# A nanobody against a halobacterial output domain

An arginine on one of the target's helices marks this site, offering both a long aliphatic stem and a hydrogen-bonding tip. Nonpolar side chains lie around it, with acidic strands and loops nearby. The target is a halobacterial output domain-containing protein from Halobacteriales, possibly one domain of it, and the binder is a nanobody.

Target sequence: MDDQWPDEGEPDDELPGETGSVEELLRSGDVLELEPDGTDLRLTERFEQAWHERIEQMRGGDRATRWLAASRGIDPDEMTVSDDEAFVLTHDGEQIGRWHSRAAFLATLVAEPVLNEWLSMDRLAELPDRQRSELPARLSMFLERCPICDTALTFTEDIAEDGTLSVSLDCHDCGATVASGFVEES

Starting nanobody: QVQLVESGGGLVQAGGSLRLSCAASGFKFESGVFHWYRQAPGKEREWVAAIIGRTGSTHYADSVKGRFTISRDNAKNTVYLQMNSLKPEDTAVYYCNVEIITGLLFGYSYWGQGTQVTVSS

Co-folded model of the target and the binder:
Amino acid sequence: MDDQWPDEGEPDDELPGETGSVEELLRSGDVLELEPDGTDLRLTERFEQAWHERIEQMRGGDRATRWLAASRGIDPDEMTVSDDEAFVLTHDGEQIGRWHSRAAFLATLVAEPVLNEWLSMDRLAELPDRQRSELPARLSMFLERCPICDTALTFTEDIAEDGTLSVSLDCHDCGATVASGFVEES
Amino acid sequence: QVQLVESGGGLVQAGGSLRLSCAASGFKFESGVFHWYRQAPGKEREWVAAIIGRTGSTHYADSVKGRFTISRDNAKNTVYLQMNSLKPEDTAVYYCNVEIITGLLFGYSYWGQGTQVTVSS
Repeated sequence: MDDQWPDEGEPDDELPGETGSVEELLRSGDVLELEPDGTDLRLTERFEQAWHERIEQMRGGDRATRWLAASRGIDPDEMTVSDDEAFVLTHDGEQIGRWHSRAAFLATLVAEPVLNEWLSMDRLAELPDRQRSELPARLSMFLERCPICDTALTFTEDIAEDGTLSVSLDCHDCGATVASGFVEES
Repeated sequence: QVQLVESGGGLVQAGGSLRLSCAASGFKFESGVFHWYRQAPGKEREWVAAIIGRTGSTHYADSVKGRFTISRDNAKNTVYLQMNSLKPEDTAVYYCNVEIITGLLFGYSYWGQGTQVTVSS
């Protein structure tokens, strides 16, 4: 258990590890910027608008699920959609994706192509595979508008029974959870 | 540079009370999620209580509910743990911890030095 007690034996910056490198990429690429008070990050207006415009293009009908199927080489007529407690896509009895909601699905699905166009593929390829695959979901925590109904989103912190901090981003109007996660010790 | 400094520990008889303090500096106090943890000799560290800086919401482990109260004073950048009805089982080193959520949900976690609480029977 010695590794549970962080030891900052020397004063140094919160140097970028894998997370800091991603943050630098997104800031230098005009995806994220510091808020005016200098304490937190937000989406740039240009990126937020580009992302939301693409969400709007994709949110009608089954357009997004058909696009995903095509990108995976799957016949969209062979996919099953469940949108009950979670948004789940299934092909041949196998779950191919699970999201908190249709809103979360739209946001994360759309984020990847927008990021590829906004940043270069070479820049994104420099990230470890895990960070790159997780980026759409993590970036969704910065959304200001619901992907489904355009209503402002609400950010909430909660503490589990064991003290673990979790966060979520929810739409007040439609009740969708757009993003959520547990904050892990870094 | 983030710093947390605990104080207020000591020796107290069972049934008594103590108030621990955690003075914070080096970050925007209202941005932190503050925790108290404790660790008794030979045992794993145990979460005790939390207060969310943004909302003031409080949370407690079952073992201390009704006896301990976490609170804050934003003007003094200080978090408190009021411990009442103390039991010998509460004997431990108590640590203040803050999680500061920045960027892509990668929290930075900082710890105080700890303060000893000893409850005699």

Nothing here has been measured: all structures and binding effects are computed predictions. Numbering runs sequentially along each chain and follows no antibody scheme.

The nanobody's CDR3 loop initially sets Leu104 and Phe106 against that arginine, the target's Arg138. Its CDR2 and framework Trp47 gather around target Ile159. Each mutant is built from and compared with the reference, the best design so far.

## 1. V33I, L104I and G107E

With these swaps, the binder's hold is predicted to loosen. Ile33 in CDR1 still meets target Leu165, and Glu107 in CDR3 leans on target Val183. The pose shifts, however, and Ile104 loses leucine's backbone hydrogen bonds to target Glu23 and Arg138. Branching near the backbone may fit poorly here, though no swap is tested alone.

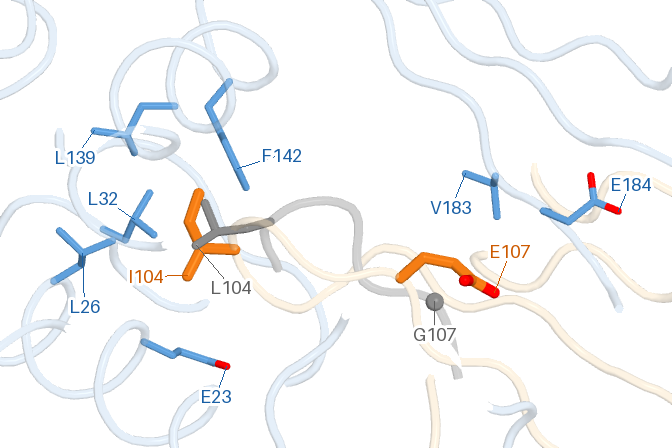
L104I and G107E near target Leu26, Phe142 and Val183, with old side chains gray, new ones orange and target residues blue. In every panel, a dashed line is a polar contact in that particular model; a bond that most other predictions lack is treated as absent in the text.

## 2. R54H and H59M

Predicted binding after these CDR2 swaps is sharply reduced. Arg54 forms a salt bridge with target Glu157 and a hydrogen bond to the Phe155 backbone; the shorter, mostly neutral histidine only grazes Glu157. Met59 keeps histidine's contact with target Ile159, but binder Trp47 loses its own. Either disturbance could be responsible.

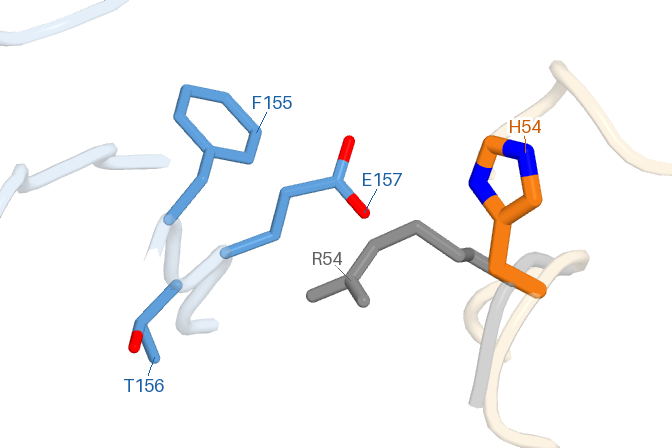
R54H beside target Phe155, Thr156 and Glu157.

## 3. T55S, E99Q and I101L

For this mutant, binding is expected to increase over the reference. In CDR3, Leu101 trades target Leu165 for Phe155 while keeping Val183. Gln99 stays against Leu165 and sheds a negative charge, plausibly a benefit on an acidic target. Ser55 in CDR2 makes no lasting contact, and binder Arg54 loses its hydrogen bond to the Phe155 backbone. All three swaps carry forward.

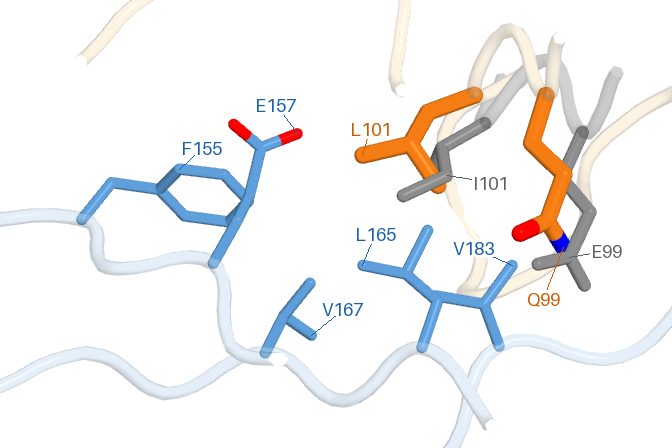
I101L and E99Q among target Phe155, Leu165 and Val183.

## 4. S31E and L105G

With this pair, the modelled hold loosens. Ser31 in CDR1 has no steady partner, whereas glutamate brings a like charge close to target Asp40. Gly105 keeps the backbone hydrogen bond to target Glu184 but gives up leucine's contacts with Met141 and Gly181. Binder Gly107 also loses its backbone bond to target Ser186. Repulsion is a plausible cause, though not isolated.

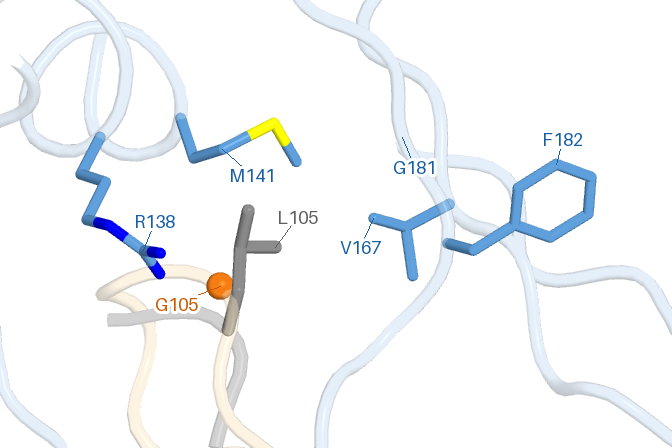
L105G near target Arg138, Met141 and Gly181.

## 5. F106T and Y108D

Predicted binding improves after these CDR3 swaps. Phe106 rests against target Thr19, Arg138, Glu184 and Ser186, and Tyr108 against Ser186; their smaller replacements only brush the surface. Binder Arg54 regains contact with target Phe155, but the contacts do not readily explain the gain. Both swaps enter the reference.

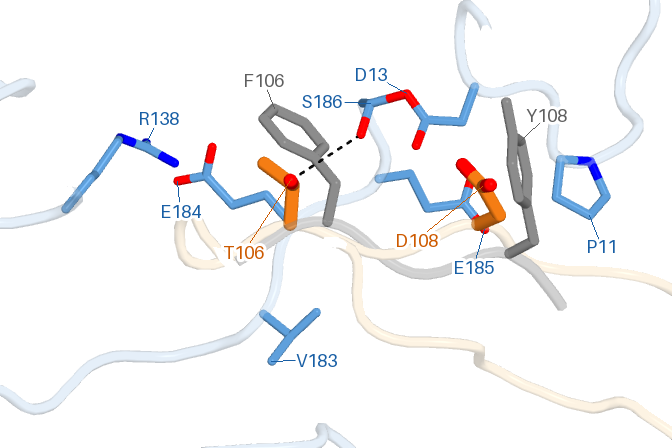
F106T and Y108D near target Arg138, Glu184 and Ser186.

## 6. H59D and L105T

Binding of this mutant is expected to fall far below the reference. Asp59 largely loses histidine's contact with target Ile159 and adds an acid to an already acidic region. Thr105 retains target Gly181 and the backbone bond to Glu184, but leaves Arg138 and Met141. Neighboring Leu104 loses target Glu23, Leu26 and its hydrogen bond to Arg138, so the damage may be spread across both loops.

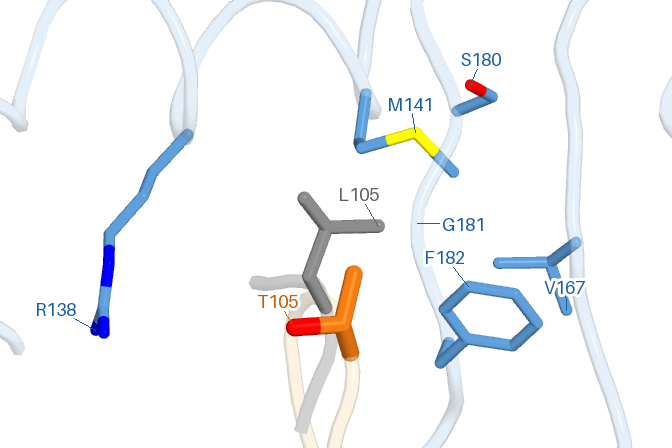
L105T beside target Arg138, Met141 and Gly181.

## 7. L105G and T106I

With these swaps, the predicted hold is about the same, and the reference stands. Gly105 again keeps only the backbone bond to target Glu184, while Ile106 fits more closely than threonine against target Thr19, Glu184 and Ser186. Either the new contacts compensate or the side chain of Leu105 contributes little.

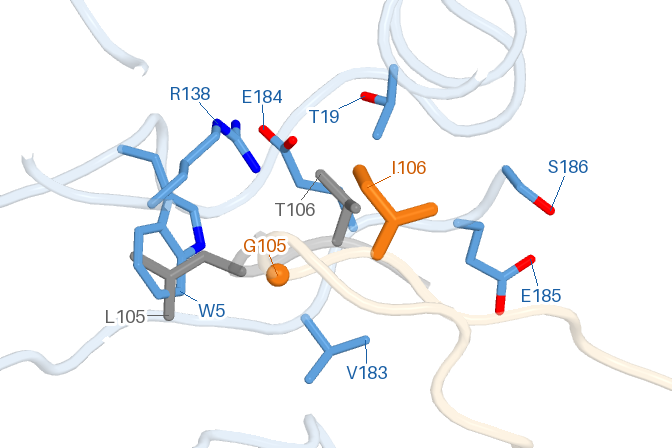
L105G and T106I near target Thr19, Arg138 and Glu184.

## 8. L101N and G103F

Predicted binding after this CDR3 pair is reduced. Polar Asn101 abandons target Phe155 and Val183, while Phe103 reaches Phe155 and Phe142, the latter only grazed by glycine. The pose moves, and binder Leu104 loses contact with target Glu23, Leu26 and Arg138. The new ring apparently cannot make up for the displaced leucine contacts.

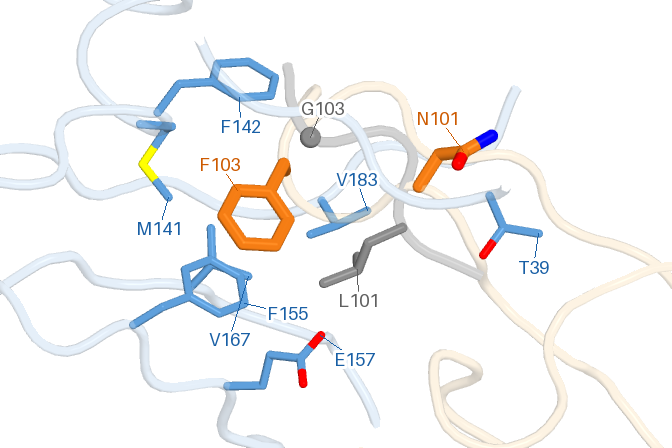
L101N and G103F near target Phe142, Phe155 and Val183.

## 9. R54K and L101M

Here binding is expected to decrease relative to the reference. Lys54 keeps the positive charge but pairs with target Asp40, leaving Glu157 and Phe155. Met101 holds target Val183 but also lets go of Phe155. Both swaps are conservative, which suggests that shape matters as well as charge and hydrophobicity.

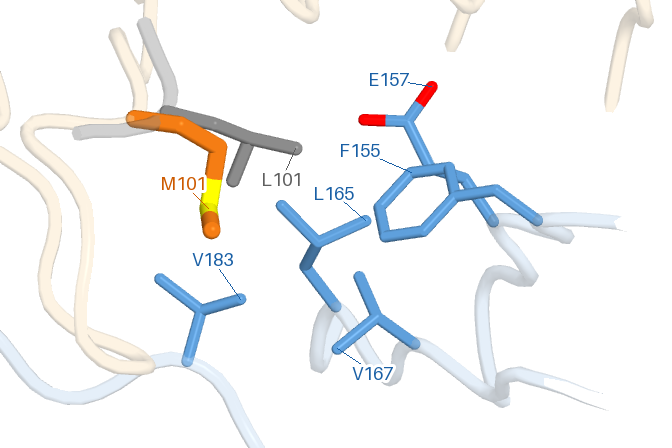
L101M among target Phe155, Val167 and Val183.

## 10. T102R and G107A

With these CDR3 swaps, the hold is predicted to tighten. Thr102 only skims the target, whereas arginine reaches Glu23 and forms a salt bridge. Ala107 preserves the backbone bond to target Glu184 and adds hydrogen bonding to Ser186, perhaps because alanine restrains a loop that glycine leaves flexible. Binder Leu101 gains target Val167, though Arg54 leaves Phe155. Both swaps are kept.

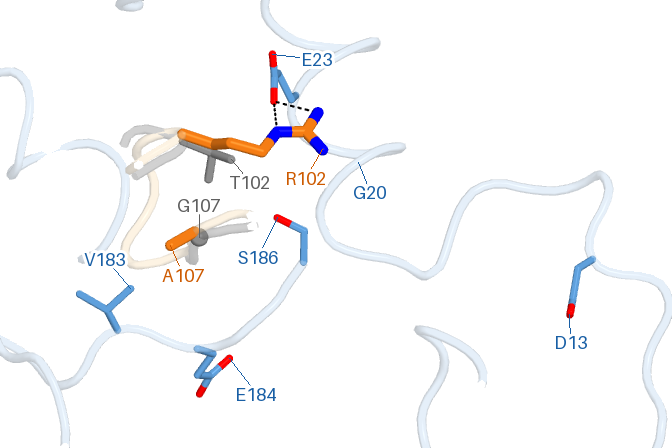
G107A and T102R near target Glu23, Glu184 and Ser186.

## 11. L104D and S109K

Modelled binding is reduced after these swaps. Leu104 nestles among target Leu26, Arg138, Leu139 and Phe142; aspartate retains only Phe142 and the backbone hydrogen bond to Arg138. A short, charged side chain probably suits this nonpolar patch poorly. At the end of CDR3, Lys109 loses serine's hydrogen bond to target Glu185 and forms no salt bridge, despite the opposite charges.

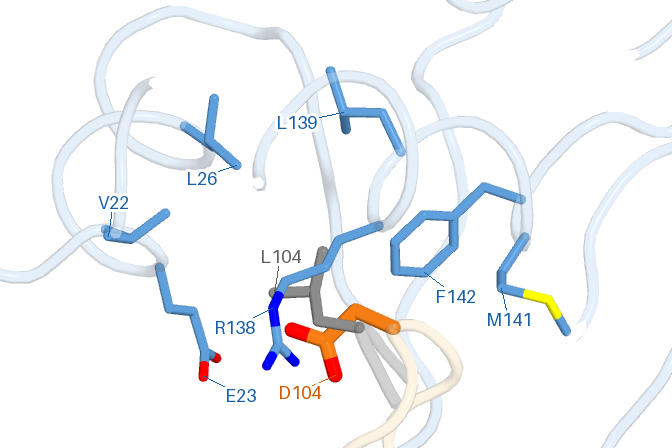
L104D among target Leu26, Arg138, Leu139 and Phe142.

## 12. G103A and L104K

Binding of this mutant is expected to stay level with the reference, which is retained. Lys104 gives up target Leu26, Arg138 and Leu139 and lies along Met141, Phe142 and Phe155, presumably using its long hydrocarbon stem. Ala103 gains a backbone hydrogen bond to target Asp40, and binder Gln99 bonds to target Glu185. These gains may offset the loss of leucine's contacts.

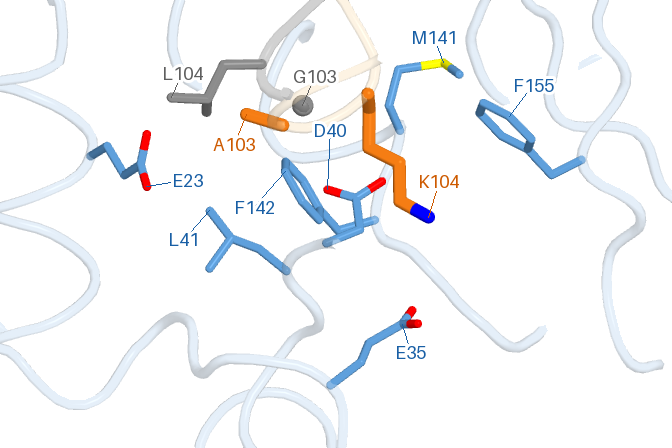
L104K and G103A near target Asp40, Phe142 and Phe155, with the old binder laid onto the new pose.

## 13. H35N and R102F

With this pair, the predicted hold loosens greatly. Phe102 exchanges the salt bridge with target Glu23 for contacts with Leu34, Thr39, Asp40 and Leu41. Asn35 in CDR1 loses histidine's light touch on target Ile159 and Gly163. Binder Leu101 also slips from target Val167, and Leu105 from Gly181. The lost charge pair is a likely contributor, although His35 may also support the loops.

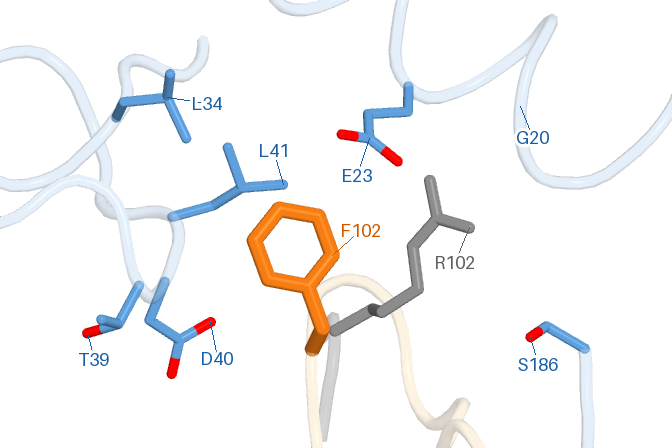
R102F near target Glu23, Leu34, Asp40 and Leu41.

## 14. R54S and L105G

Predicted binding after these swaps is essentially unchanged, and neither is kept. Arg54 now bridges target Asp40 and Glu157; serine replaces these charge pairs with a hydrogen bond to Glu157. Gly105 still bonds to the backbone of target Glu184. Neither large side chain seems indispensable, and the drop in mutant 4 now points more toward S31E.

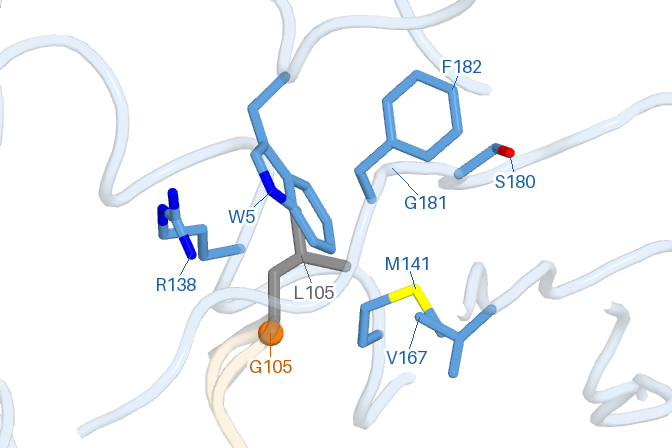
L105G beside target Arg138, Met141 and Val167.

## 15. R54N, R102Y and L105W

For this mutant, binding is expected to drop far below the reference. Asn54 scarcely reaches target Glu157 and Tyr102 only brushes Thr19 and Glu23, so both positions lose their salt bridges. Trp105 spreads onto target Val167, Ala179 and Ser180 and hydrogen-bonds to the Arg138 backbone, while binder Leu101 loses Val167. The broader contact apparently cannot repay these losses.

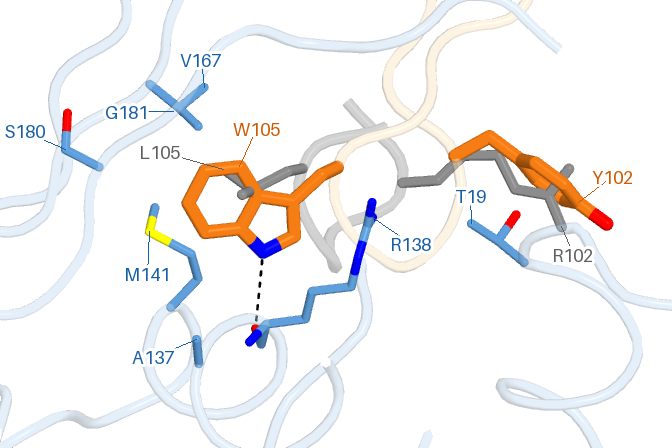
L105W and R102Y near target Thr19, Arg138, Met141 and Val167.

## What the target asks of a binder

The best design is mutant 10, which carries T55S, E99Q, I101L, T102R, F106T, G107A and Y108D. It is predicted to bind far better than the starting nanobody, with a confidently modelled interface.

Final nanobody: QVQLVESGGGLVQAGGSLRLSCAASGFKFESGVFHWYRQAPGKEREWVAAIIGRSGSTHYADSVKGRFTISRDNAKNTVYLQMNSLKPEDTAVYYCNVQILRGLLTADSYWGQGTQVTVSS

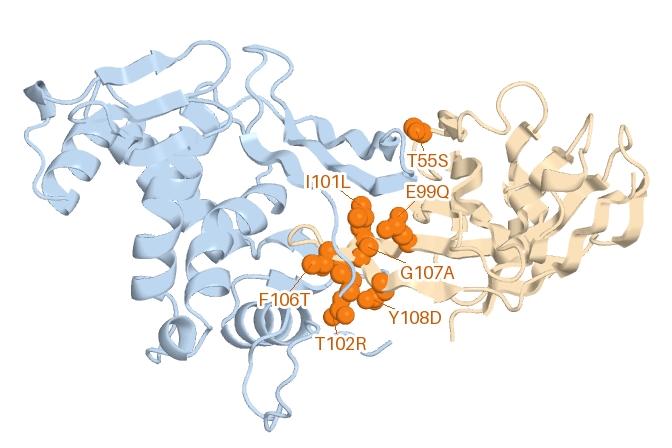
The final complex, with the target pale blue, the binder pale orange and side chains that differ from the start as orange spheres.

The predictions favor a CDR3 with leucine at 101, against target Phe155, Val167 and Val183, and leucine at 104, among target Leu26, Arg138, Leu139 and Phe142. Lysine at 104 is tolerated alongside Ala103. Binder positions 105 and 107 contribute backbone hydrogen bonds to target Glu184 and Ser186, and the best design has neutral Gln99, small residues at 106 to 108, and Ser109 bonded to target Glu185. Its Trp47, Ala50, Ile52 and His59 enclose target Ile159.

The target's acids appear to reward well-placed partners: arginine at binder position 102 for Glu23, and arginine or serine at 54 for Glu157. Binder Lys28, never varied, pairs with target Asp37.

The predictions disfavor acids at binder positions 31, 59 and 104, aromatic rings in place of Arg102, and replacing His59 or Leu101. Because the swaps come in groups, these preferences remain inferences about each position.